# Nanobody substitutions against a Glaciecola histidine kinase domain protein

The target was a signal transduction histidine kinase dimerisation/phosphoacceptor domain-containing protein from Glaciecola.

Target sequence: MNSLQQRVHDIRKPLNTISMQAELIKILSHANDTSLKVEEASNKIIFSAKHCSDLLQDLYEEIECLAAKPSASSKDR

Starting nanobody, numbered sequentially along the chain: QVQLQESGGGLVQAGGSLRLSCAASGSVLLIYESGWYRQAPGKQRELVAHSALYLPTEYADSVKGRFTISRDNAKNTVYLQMNSLKPEDTAVYYCNANIVDSSLNRVEYWGQGTQVTVSS

Structure prediction before any mutation:
């Protein structure tokens, strides 16, 4: 596993939500009387971006923790 | 209100190719996630290929370089191109998609499956 692979998988979830909501906004922009639905989709994009930022901060802190703990395999690089 | 229909399965000799199609019909507004899964007799269903909007495509290690997922949004159809087929690829292949319907509901759908049989 991969803890890093799981982190990447978790970060991709809010990115997929952002992409889906953005495509939905494009569809809604061609239909009548959809301004509230466009605002709702935009708010979901904002929320998902904040969620992605939180997950990236968690990953950054994990990487800092690993960098402070030397490992034997890192010496060959 | 949405239905996924797989087609393109069949019997093929090892080294051959097949192209599976998965057509989504009904009140489809947007397909934002799709994939292909397979299940061989006596085994658990496994992911073969997964696609999401603007993200890297994912493949099972056993099919990388041989299989390609793609889609045609105008036709609401997802494809799996399978090249260099091996007997171990024999399975029922299922299409899966996450869809926004015309009522703006997000719903996951599965097809009924199509049999792929690869003979030596």
């Amino acid at each position: 596993m991969n803890s890093l692979q799981q982190r990447v998988h978790d970060i991709r979830k809010p990115l997929n939500t952002i992409s889906m909501q953005a495509e939905l906004i494009k569809i809604l922009s061609h239909a009548n009387d959809t301004s509230l639905k466009v605002e709702e989709a935009s708010n979901k994009i904002i929320f998902s971006a904040k969620h992605c930022s939180d997950l990236l901060q968690d990953l950054y802190e994990e990487i800092e923790c690993l960098a402070a703990k030397p490992s034997a395999s890192s010496k060959d690089r | 209100q949405v239905q996924l229909q797989e087609s393109g399965g069949g019997l093929v000799q090892a080294g051959g190719s097949l192209r599976l199609s998965c057509a989504a019909s009904g009140s489809v507004l947007l397909i934002y996630e799709s994939g292909w899964y397979r299940q061989a007799p006596g085994k658990q269903r496994e992911l073969v290929a997964h696609s999401a909007l603007y993200l890297p495509t994912e493949y099972a290690d056993s099919v990388k370089g041989r299989f390609t997922i793609s889609r045609d949004n105008a036709k609401n159809t997802v494809y799996l191109q399978m090249n260099s087929l091996k007997p171990e690829d024999t399975a029922v292949y299922y299409c899966n998609a996450n869809i926004v319907d015309s009522s703006l509901n997000r719903v996951e759908y599965w097809g009924q499956g199509t049999q792929v049989t690869v003979s030596s």

All structures and binding effects here were predicted by computation, not measured in experiments.

## CDR1, CDR2 and their CDR3 neighbours

The predicted change in binding for L30Y/E58K was a large decrease, so the starting design remained the reference, meaning the best so far. Binder Leu30 had rested against target Met20 and Glu23, and binder Glu58 had formed a salt bridge with target Arg12. Lysine could repel that arginine and tyrosine could crowd the helix, but the design had no reliable pose in which to check either idea.

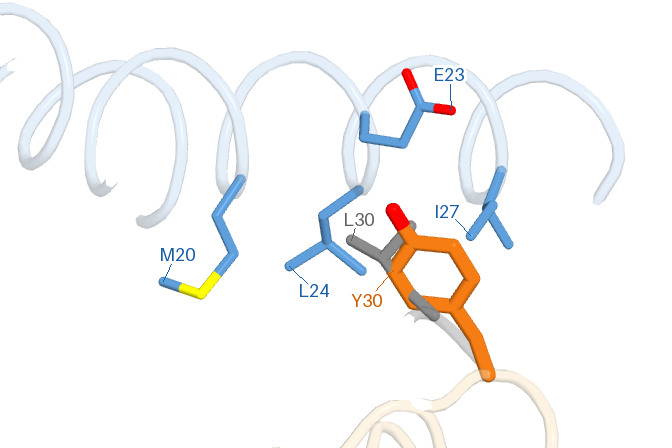
L30Y beside target Met20, Glu23 and Ile27, with the old side chain gray, the new one orange and target residues blue. Here and below, any dashes link polar atoms that lie close in one sampled model; the discussion ignores those that don't recur across predictions.

For L53F, predicted affinity declined. Binder Leu53 had touched target Ser19 and Glu23, with a backbone hydrogen bond to Ser19. Phenylalanine kept only the Glu23 contact, and neighbouring binder Tyr54 lost its packing there, suggesting that the ring fitted poorly.

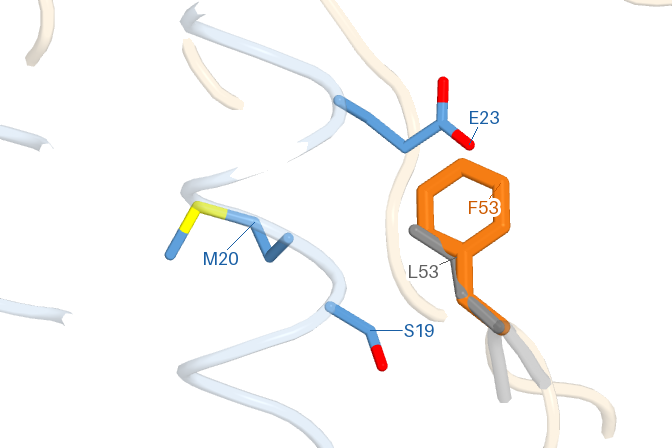
L53F with target Ser19, Met20 and Glu23.

Against the target, P56L/R106A was predicted to perform worse than the reference. Binder Pro56 had leaned on target Arg12, and binder Arg106 on target Met20. The design could not be placed with confidence; a looser CDR2 without proline or alanine's short reach might have been responsible.

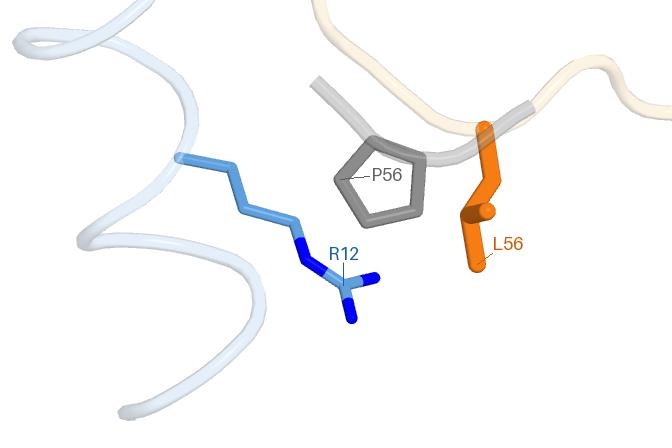
P56L next to target Arg12.

Within the binder, E33S/L53T greatly decreased modelled affinity. It replaced Glu33, which hydrogen-bonded to target Asn16, and Leu53, which lay against target Ser19 and Glu23. Two shorter side chains may have covered the helix less well, though no dependable pose emerged.

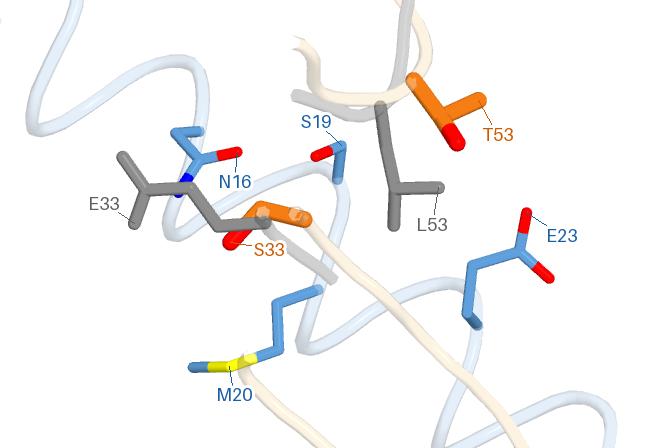
E33S/L53T with target Asn16, Ser19, Met20 and Glu23.

The expected affinity of L29V/L104G was far lower than the reference's. Binder Leu29 had contacted target Ile27, and binder Leu104 target Lys37. Both substitutions removed nonpolar surface, and glycine may also have loosened CDR3, but the new binding geometry was uncertain.

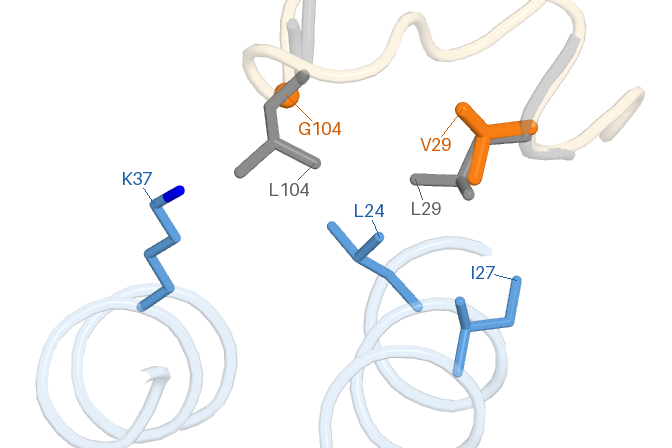
L29V/L104G laid onto the earlier design's pose, near target Leu24, Ile27 and Lys37.

Modelling placed L53P below the reference. Proline restricts the backbone and lacks an amide hydrogen, so it may have distorted the loop where binder Leu53 had met target Ser19 and Glu23. Its own contacts could not be established.

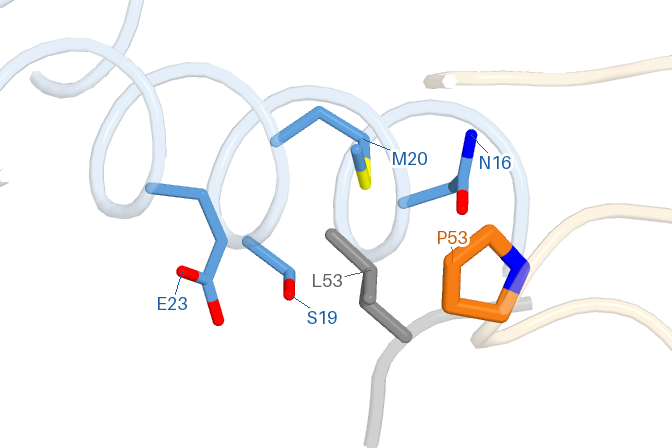
L53P with target Asn16, Ser19, Met20 and Glu23.

The computed effect of E33D/L55N was a decrease in binding, leaving the starting design as the reference. Aspartate shortened the side chain that had reached target Asn16, while asparagine put a polar group where binder Leu55 had covered target Leu15 and Asn16. Either could have mattered, and there was no trustworthy pose to examine.

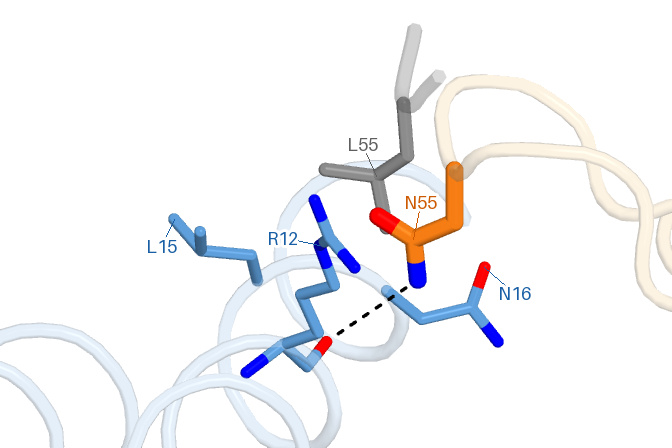
L55N near target Arg12, Leu15 and Asn16.

## The target helix from His9 to Glu23

For Y32L/E33T, predicted affinity improved, and this design became the reference. Binder Leu32 kept tyrosine's contact with target Met20 and added Glu23, while binder Thr33 traded the hydrogen bond to target Asn16 for packing against Met20. Binder Asn98 also reached that methionine. Enclosing its flexible, nonpolar side chain plausibly helped, although neither substitution was tested alone.

Other contacts shifted too. Binder Leu55 reached target Arg12, and binder Glu58 hydrogen-bonded to target His9. Meanwhile, binder Leu29 left target Ile27, binder Leu30 left target Glu23, and binder Leu53 lost its backbone hydrogen bond to target Ser19.

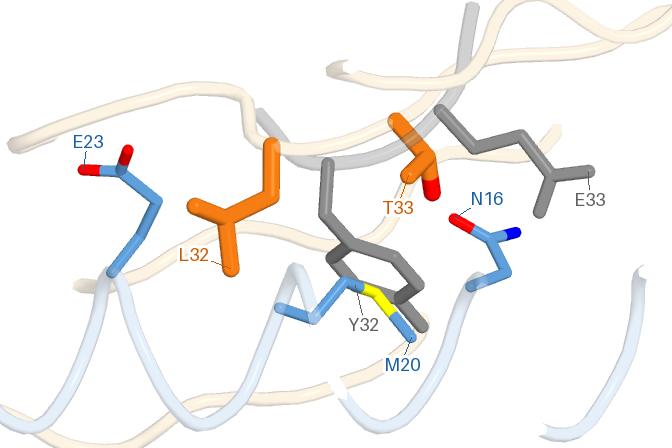
Y32L/E33T with target Asn16, Met20 and Glu23.

T33R was predicted to perform far worse than this new reference. Binder Thr33 had sat against target Met20, where a long, positively charged arginine was probably hard to accommodate. No convincing bound arrangement was found.

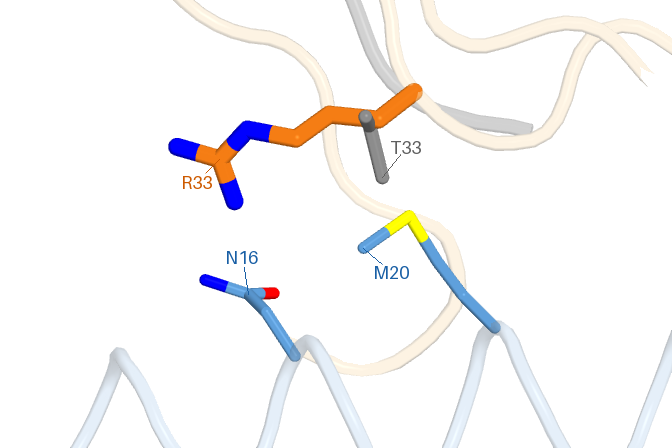
T33R beside target Asn16 and Met20.

E58L left modelled affinity about the same and was not kept. Binder Leu58 replaced the hydrogen bond to target His9 with packing and still touched target Arg12. Binder Leu53 gained a contact with target Met20 and binder Pro56 a backbone hydrogen bond to Arg12, while binder Leu55 lost target Asn16. These exchanges apparently balanced, so an acid at position 58 seemed dispensable in this background.

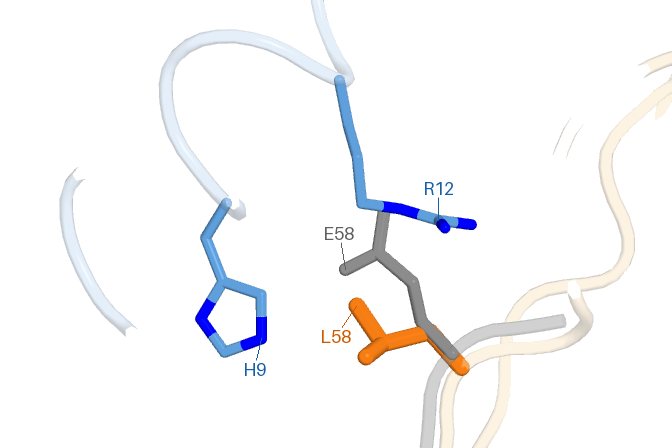
E58L with target His9 and Arg12.

## CDR3 and the surface around target Leu24 and Ile27

The expected affinity of L104I was about the same as the reference's, so leucine stayed. In the reference, binder Leu104 lay against target Leu28. The similarly sized isoleucine touched target Ile27 as well, with no evident benefit.

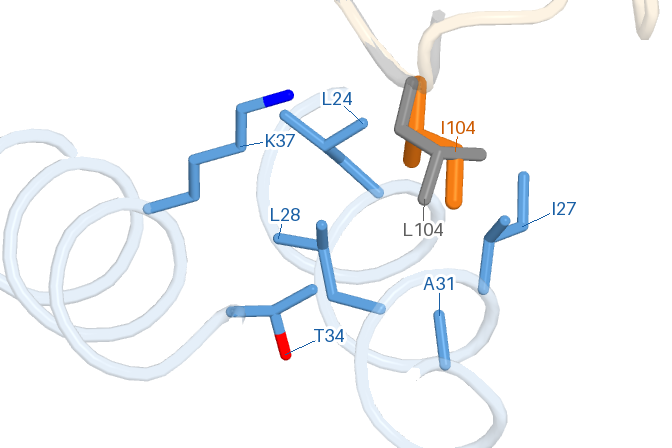
L104I near target Ile27, Leu28 and Lys37.

The prediction for L30G/L104I put it far below the reference. Binder Leu30 had covered target Ile27, and binder Leu104 target Leu28; the new contacts could not be assigned reliably. Since L104I alone had been neutral, Gly30 was the likely cause, perhaps through lost hydrophobic contact or a more mobile CDR1.

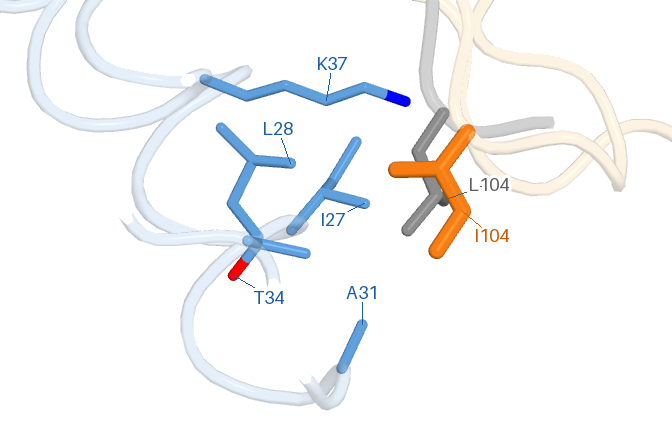
L104I, from L30G/L104I, with target Ile27, Leu28 and Lys37.

For L53M/L104F, the predicted change in binding was a decrease. Binder Phe104 spread beyond target Leu28 to Ile27, Ala31 and Lys37, while binder Met53 kept target Glu23 but lost Ser19. Binder Leu55 also left target Arg12, and binder Ser103 lost a backbone hydrogen bond to target Lys37. Those losses may have outweighed the ring's wider reach, but the two substitutions could not be separated.

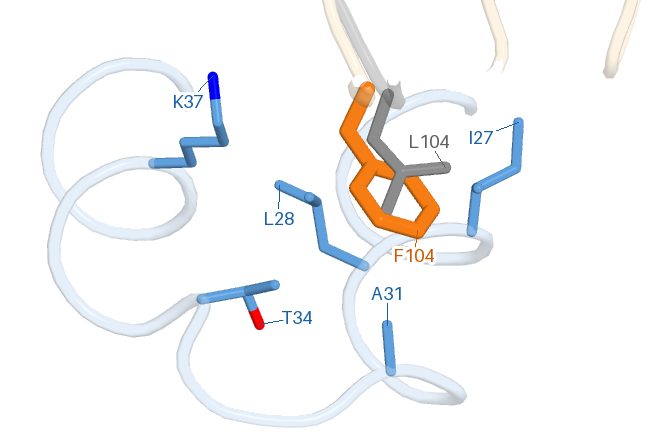
L104F, from L53M/L104F, with target Ile27, Leu28, Ala31 and Lys37.

With R106K, computed affinity held roughly steady, and the reference was unchanged. Binder Arg106 had touched target Met20 while lying near the like charge of target Lys44. Lysine kept the Met20 contact without that close approach, so easing the repulsion seemed insufficient by itself.

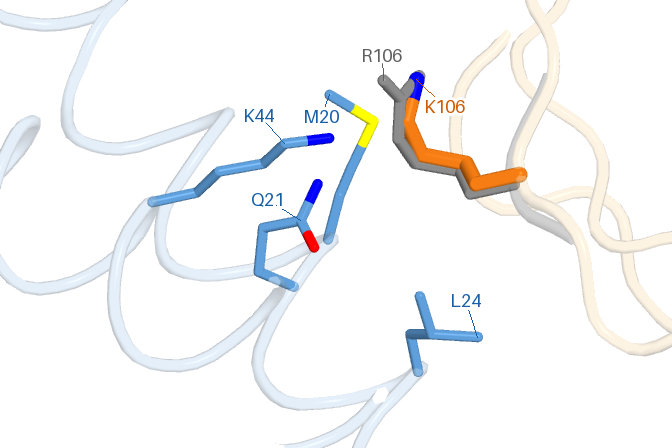
R106K with target Met20, Gln21, Leu24 and Lys44.

R106I was predicted to perform better than the reference and replaced it. Binder Ile106 kept target Met20, added Gln21 and Leu24, and brought no charge near target Lys44. Given the lysine result, better packing by an uncharged, branched side chain was a reasonable explanation. Binder Leu30 regained target Glu23 and binder Leu104 regained target Lys37, although binder Leu53 left target Ser19 and binder Ser103 lost its backbone hydrogen bond to Lys37.

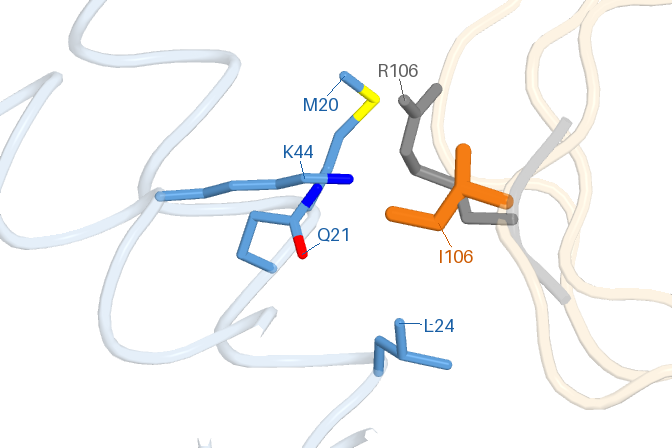
R106I with target Met20, Gln21, Leu24 and Lys44.

In that background, T33E/L104F decreased predicted affinity and was not kept. Binder Glu33 recovered the hydrogen bond to target Asn16 while still touching Met20. Binder Phe104 added target Ile27 and Ala31 to leucine's contacts with Leu28 and Lys37, and binder Leu29 reached Ile27 again. However, binder Asn98 lost target Met20 and binder Ile106 lost target Gln21. Disturbed central packing may have cost more than the new contacts offered, though neither substitution could be singled out.

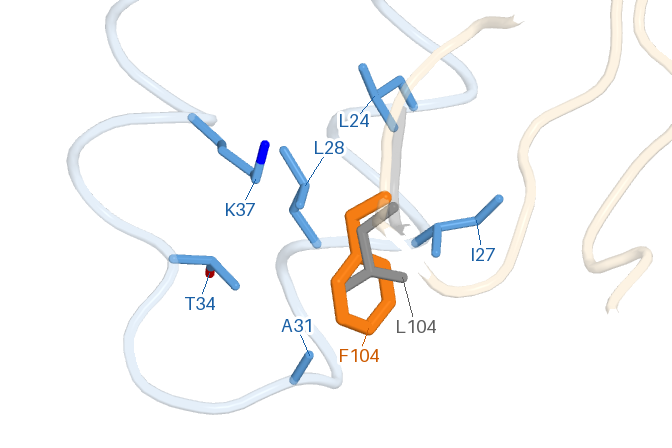
L104F, from T33E/L104F, with target Ile27, Leu28, Ala31 and Lys37.

## The interface as a whole

The best design carried Y32L/E33T/R106I. It was predicted to bind far better than the starting nanobody, with moderate confidence in its modelled interface.

Final sequence: QVQLQESGGGLVQAGGSLRLSCAASGSVLLILTSGWYRQAPGKQRELVAHSALYLPTEYADSVKGRFTISRDNAKNTVYLQMNSLKPEDTAVYYCNANIVDSSLNIVEYWGQGTQVTVSS

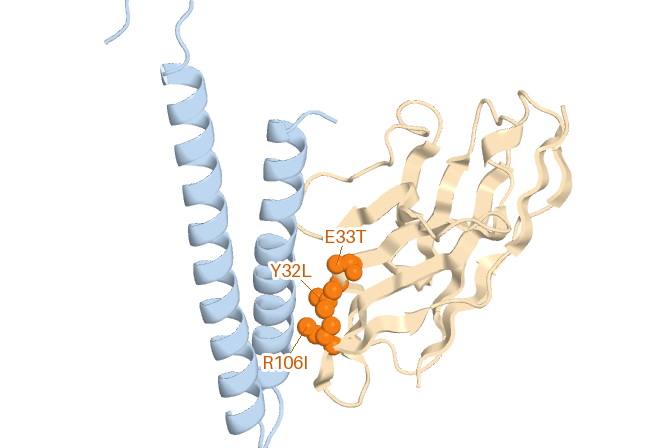
The final complex, with the target pale blue, the binder pale orange and the Y32L/E33T/R106I side chains as orange spheres.

The predictions favored compact, uncharged side chains around target Met20: binder Leu32 and Thr33 as a pair, supported by Asn98, and Ile106 extending toward target Gln21 and Leu24. They also favored keeping binder Leu30 over target Glu23 and Ile27, with binder Val100 covering target Leu24 and Ile27.

In CDR2, every design that replaced Leu53 fared worse. Binder Tyr54 supplied a hydrogen bond to target Glu23, while binder Leu55 and Pro56 gave nonpolar cover around target Arg12. Binder position 58 tolerated glutamate or leucine, and position 104 leucine or isoleucine.

The predictions argued against arginine at binder position 33, glycine at 30, and phenylalanine or proline at 53. Lysine at 58 and glycine or phenylalanine at 104 also deserved caution, though each appeared only in a double substitution. Overall, close packing around target Met20 seemed to count for more than extra contacts at the edges.